# Reading a minibinder's interface with the TGS domain of GTP-binding protein 1

The starting design is an 83-residue helical minibinder that lays its second and third helices against strands and loops of its target, the TGS domain of GTP-binding protein 1 from Schizosaccharomyces pombe.

Target sequence: NLYRIYTKRKGEMPDFSEALIVRKGSTIEQVCNRIHRTLAEQLKYALVWGTSAKHSPQVVGLNHRVEEGDVVTIVT

Starting design: MTHDEMRAELDALLERAQAVADEGERRGMSPEAVFDRFIKLVHEAADLKDLVSPGESRAETYALLDDFWDEINRLTAEYRAAQ

Here is the predicted structure of the unmutated complex.
Amino acid sequence: NLYRIYTKRKGEMPDFSEALIVRKGSTIEQVCNRIHRTLAEQLKYALVWGTSAKHSPQVVGLNHRVEEGDVVTIVT
Amino acid sequence: MTHDEMRAELDALLERAQAVADEGERRGMSPEAVFDRFIKLVHEAADLKDLVSPGESRAETYALLDDFWDEINRLTAEYRAAQ
Repeated sequence: NLYRIYTKRKGEMPDFSEALIVRKGSTIEQVCNRIHRTLAEQLKYALVWGTSAKHSPQVVGLNHRVEEGDVVTIVT
Repeated sequence: MTHDEMRAELDALLERAQAVADEGERRGMSPEAVFDRFIKLVHEAADLKDLVSPGESRAETYALLDDFWDEINRLTAEYRAAQ
């Protein structure tokens, strides 16, 4: 019921040392809220690598649901 | 800007994205290189959100961007499949 999601900054390696723990079915909006309370409203778009993406990376918005092990870049 | 104007701008950006893919095919560009050029257009599309008039629905603004993301992702998938 819980997924581990990782973040990466543009041009850097993912930070695998600290996973964000989110509930199965969580959206990018909910991932943003776990990082910082104003991040979702600042979002321009996100990039996702992983099984939730048909192609890595994939451009996604707030409603995209993440999957176990996804790496996400939040662009504001 | 109105949502009608935003839609027109997004349509123009999609035309440019198609042109990028077409040129990538002619030049034999890698899918990664083509995607990097798409990202510049994605950023332009995202910036349109800041230009939408306060009276326009925010939900519709995000819906328009979601449609644009879907189209960029479709073009990316088509390009990769053609390689």

From the binder's helix 2, F35 rests on target L47, P57 and V59, while V42 meets target Y45 and V59. Binder H43 also lies against target Y45, and binder A46 and D47 meet target K44, the aspartate through a salt bridge. From helix 3, Y62 touches target L62, W69 covers target Y45, V59 and V60, N73 engages target Q58 and V59, and R80 reaches target H55.

All structures and binding effects here are computed predictions, not measurements. Each replacement is made in the binder, on the running best, which at first is the starting design.

## H43W

Binder H43, on helix 2, lies against the ring of target Y45. What happens when the larger tryptophan takes its place?

Result: The design is predicted to bind far worse, and the starting design stays. No reliable placement on the target emerges, so there are no new contacts to read. The double ring may be too bulky for this spot.

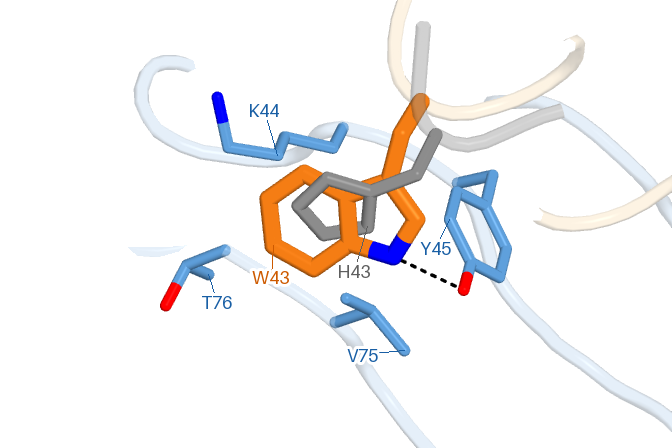
H43W beside target K44, Y45, V75 and T76, with the old side chain gray, the new one orange and target residues blue. These views use one predicted model apiece and draw its polar contacts as dashes; some don't hold up in repeat predictions, and the text doesn't count them.

## W69Y

On helix 3, binder W69 covers target Y45, V59 and V60. How does tyrosine compare?

Result: Predicted binding is better, and this design becomes the running best. Y69 keeps those partners, adds target G61 and hydrogen-bonds to the backbone of target K44. Binder D66 also gains a hydrogen bond to target N63. A smaller ring plausibly lets the helix settle more snugly.

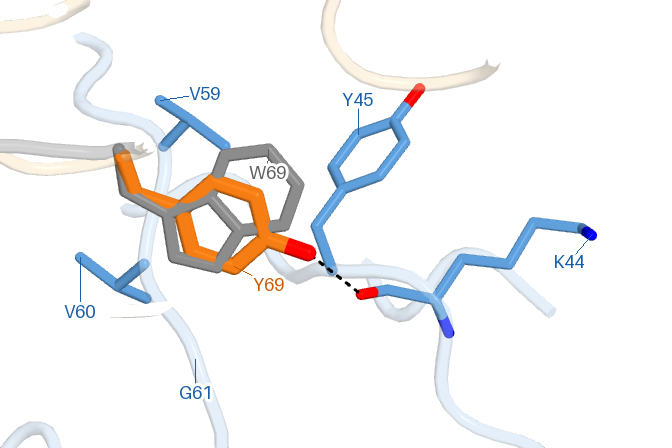
W69Y with target K44, Y45, V59, V60 and G61.

## I39W

In the running best, binder I39 on helix 2 leans on target Y45. What does tryptophan do here?

Result: This replacement is predicted to bind far worse, so I39 stays. The binder finds no dependable bound arrangement. One reading is that a broad, rigid ring cannot fit a space that suits isoleucine.

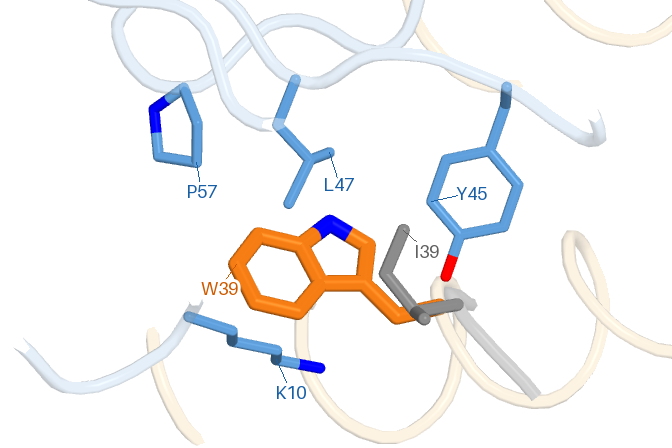
I39W with target K10, Y45, L47 and P57.

## I39V

Valine is branched like isoleucine but has one carbon fewer. How does it fare in place of binder I39, against target Y45?

Result: The design is predicted to bind worse and is set aside. V39 still touches target Y45, and binder H43 gains contact with target K44, so the contacts do not explain the decline. Perhaps valine fills the space less completely.

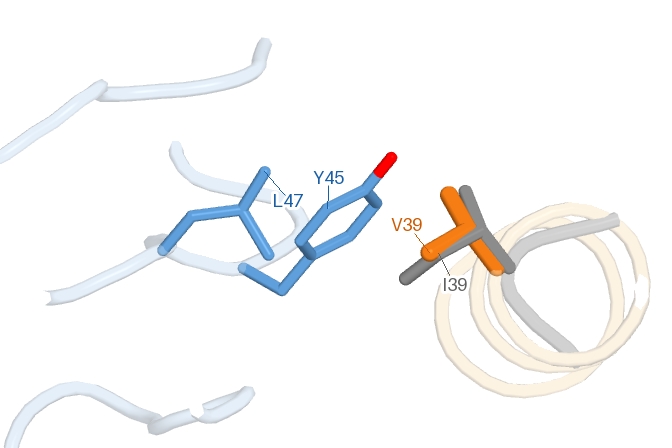
I39V with target Y45 and L47.

## R80M

Near the end of helix 3, binder R80 only brushes the target loop at H55, S56 and P57. What if uncharged methionine replaces it?

Result: Binding is predicted to be far worse, and R80 is retained. M80 rests on target H55, as binder N73 now does too, but binder V42 loses target V59 and binder Y69 loses target Y45. A nonpolar side chain at this loop may shift the binder at the expense of its central contacts.

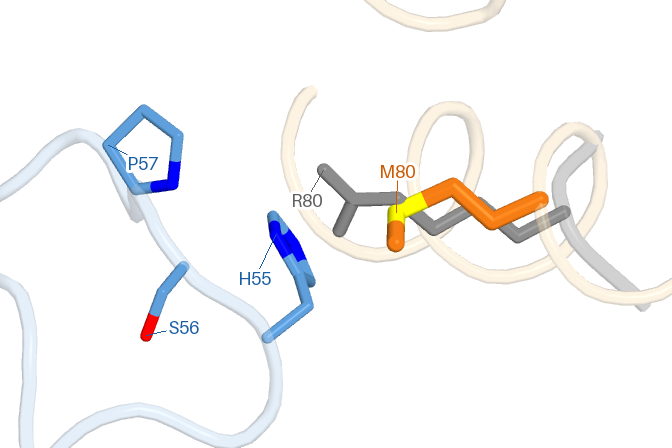
R80M with target H55, S56 and P57.

## N73D

Binder N73, on helix 3, lies against target Q58 and hydrogen-bonds to the backbone of target V59. What follows from aspartate, similar in shape but negatively charged?

Result: The design is predicted to bind far worse, so N73 remains. D73 keeps those contacts and adds a hydrogen bond to target Q58, and binder Y62 gains one to the backbone of target E41. However, binder F35, I39 and V42 lose target L47, Y45 and V59, respectively. The added bonds apparently cannot repay the loosened packing along helix 2.

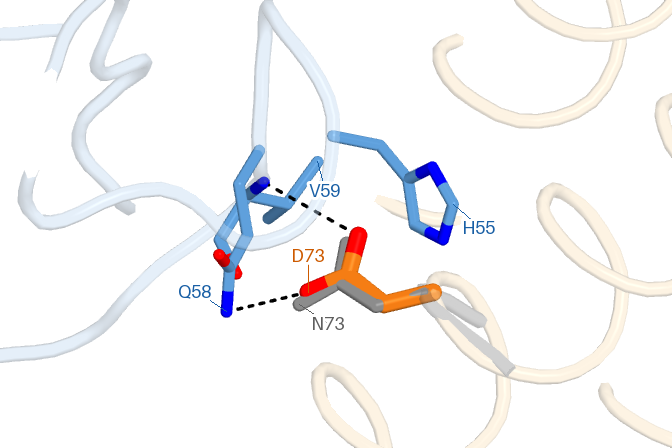
N73D with target H55, Q58 and V59.

## D47L

On helix 2, binder D47 forms a salt bridge with target K44. How does leucine serve in that position?

Result: With leucine, the binder is predicted to bind far worse, and D47 stays. No trustworthy bound structure emerges. Leucine cannot pair with a positive charge, so the missing salt bridge is a likely cause.

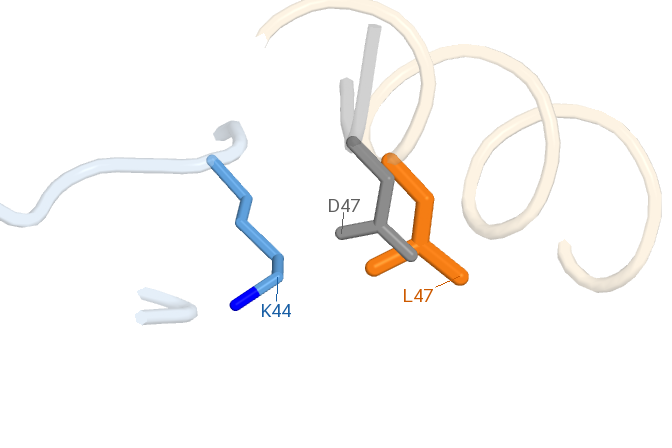
D47L with target K44.

## H43K

In the running best, binder H43 both touches target Y45 and hydrogen-bonds to it. What does a flexible, positive lysine bring?

Result: Predicted binding is worse, and the replacement is dropped. K43 only grazes target Y45, and binder I39 loses that ring as well. Binder D50 gains a salt bridge to target K44, and binder R58 a hydrogen bond to the backbone of target E41. The weakened hold on the tyrosine, with a positive charge placed near target K44, probably outweighs these gains.

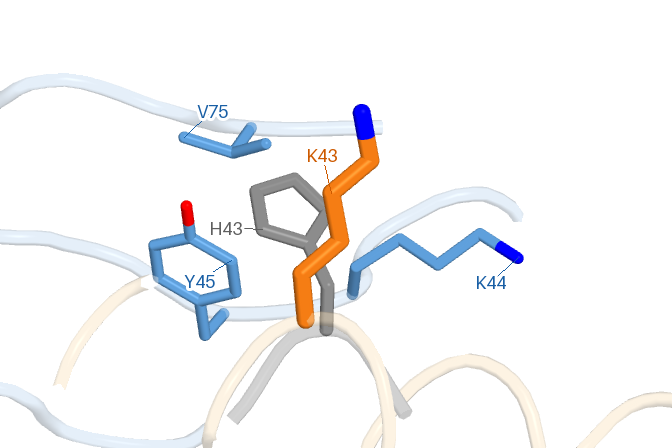
H43K with target K44, Y45 and V75.

## A77Q

The small binder residue A77, on helix 3, sits against target H55. What changes with the longer, polar glutamine?

Result: This design is predicted to bind worse, leaving A77 in place. Q77 reaches target K54 as well as H55, and binder Y62 hydrogen-bonds to the backbone of target E41, but binder I39 comes off target Y45. Extra reach at the edge may be costing packing at the centre.

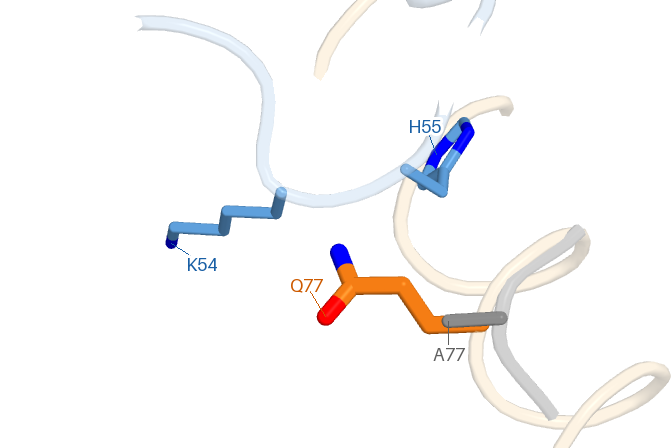
A77Q with target K54 and H55.

## H43D

Binder H43 still lies against target Y45 and shares a hydrogen bond with it. How does a short, negative aspartate compare?

Result: The design is predicted to bind slightly better and becomes the running best, carrying both D43 and Y69. D43 trades the histidine's contacts for a salt bridge with target K44. Since bulky tryptophan and positive lysine both fare worse, a compact side chain that complements the target's charge seems to suit this position.

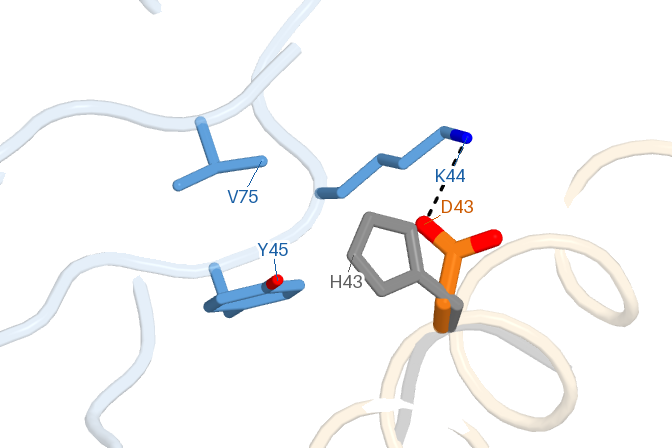
H43D with target K44, Y45 and V75.

## R80K

Binder R80 now makes only glancing contact with target H55 and S56. What happens when lysine carries the positive charge instead?

Result: Predicted binding is about the same, so R80 stays. K80 hydrogen-bonds to the backbone of target H55 and to target S56, which it also rests against. Set beside methionine, this suggests that a positive, polar tip matters more than any particular bond.

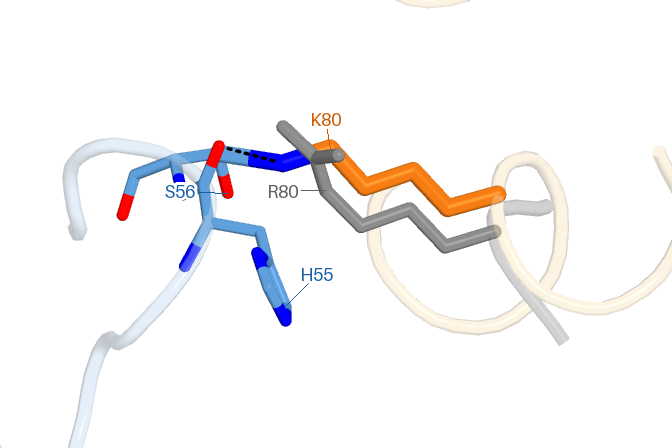
R80K with target H55 and S56.

## I39Q

Binder I39 offers target Y45 a purely nonpolar surface. What if glutamine offers an amide?

Result: The replacement is predicted to bind worse and is not kept. Q39 hydrogen-bonds to target K10 and Y45, binder D43 turns from target K44 to Y45, and binder N73 gains target H55. Meanwhile binder V42 loses target V59, and binder D66 its bond to target N63. With tryptophan and valine also worse, isoleucine's size and nonpolar character both appear to matter.

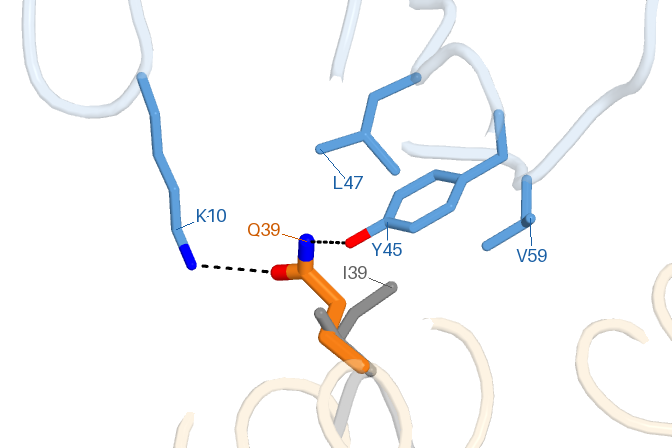
I39Q with target K10, Y45, L47 and V59.

## A77E

Binder A77 touches target H55 with just a methyl group. How does negatively charged glutamate fare there?

Result: The design is predicted to bind about equally well, and A77 remains. E77 touches target K54 and H55, binder N73 gains target H55, and binder R58 bonds to the backbone of target E41. Binder V42 and Y62 lose target V59 and L62, respectively. Attraction to target K54 might offset the cost of a longer side chain, as glutamine cannot, though no salt bridge appears.

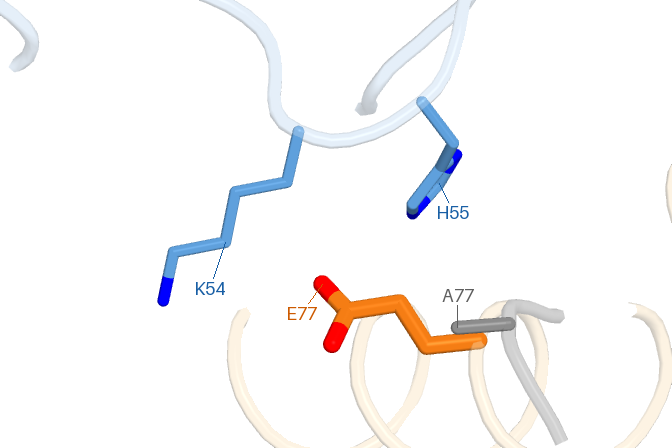
A77E with target K54 and H55.

## V42M

On helix 2, binder V42 nestles against target Y45 and V59. What does the longer methionine do there?

Result: Binding is predicted to be far worse, so V42 stays. M42 keeps both partners, but binder D43 leaves its salt bridge with target K44 for Y45, and binder I39 gains target K10. On helix 3, binder D66 loses target N63 and binder Y69 loses target V60. The added length probably pushes neighbouring contacts out of position.

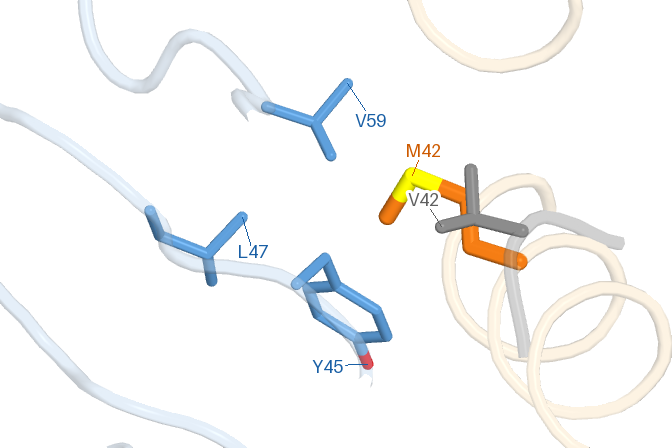
V42M with target Y45, L47 and V59.

## Y69F

Binder Y69 covers target Y45, V59, V60 and G61 and hydrogen-bonds to the backbone of target K44. What happens with phenylalanine, the same ring without the hydroxyl?

Result: This design is predicted to bind better and takes over as the running best. F69 keeps all the packing and gives up the hydrogen bond. The single ring's fit therefore seems to be the real advantage over tryptophan, and burying a hydroxyl may cost more than its bond returns.

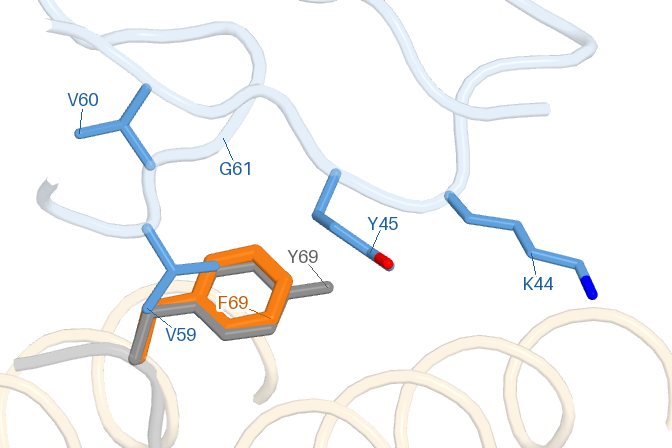
Y69F with target K44, Y45, V59, V60 and G61.

## A82L

Binder A82, at the tip of helix 3, has no lasting contact with the target. What is the effect of leucine?

Result: Predicted binding is essentially unchanged, and A82 is kept. L82 likewise finds no stable partner, and binder R80 slips off target H55. The position is probably too far from the interface to contribute.

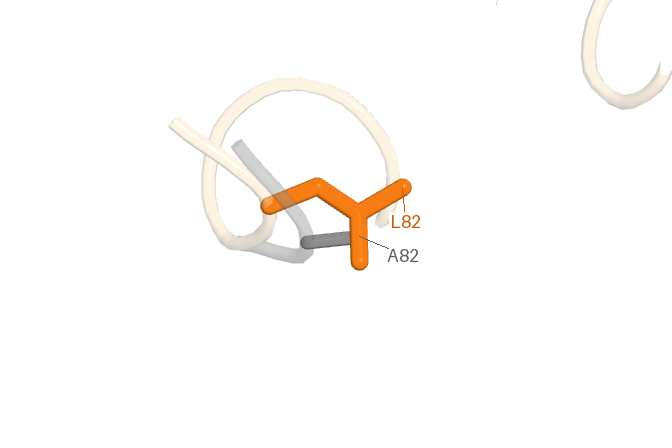
A82L, with no target residue near enough to be drawn.

## What this target wants from a binder

The best design overall carries H43D and W69F, the latter reached by way of tyrosine. It is predicted to bind far better than the starting design, with a confidently modelled interface.

Final design: MTHDEMRAELDALLERAQAVADEGERRGMSPEAVFDRFIKLVDEAADLKDLVSPGESRAETYALLDDFFDEINRLTAEYRAAQ

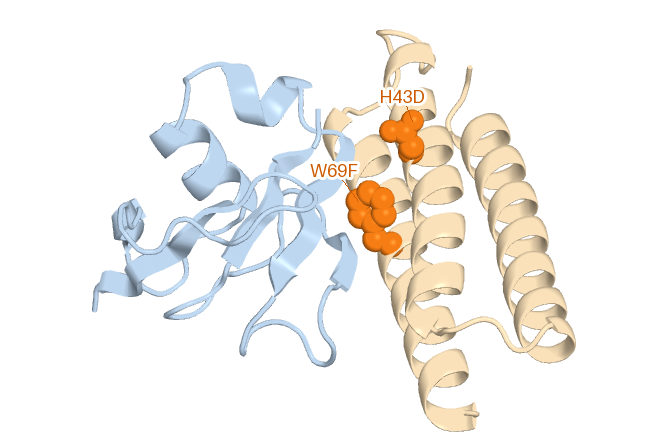
The whole final complex, with the target pale blue, the binder pale orange and the side chains changed by H43D and W69F as orange spheres.

The predictions favor a closely fitted nonpolar centre over target Y45, V59, V60 and G61. In the binder, that means phenylalanine at 69, isoleucine at 39 and valine at 42. Binder F35, Y62 and I72 extend the packing, to target L47 and P57, to L62 and to V59, respectively, although no replacement tests them.

Around that centre, they favor aspartates at binder positions 43 and 47 facing target K44, a neutral asparagine at 73 beside target Q58 and V59, and arginine or lysine at 80 near the target's H55 loop. Binder D66 adds a hydrogen bond to target N63, and alanine suffices at binder position 77.

They disfavor extra bulk at binder positions 39, 42 and 43, a smaller or polar residue at 39, lysine at 43, aspartate at 73, and nonpolar replacements for the charges at 47 and 80. In these models, new hydrogen bonds do not improve predicted binding when the central packing loosens along with them.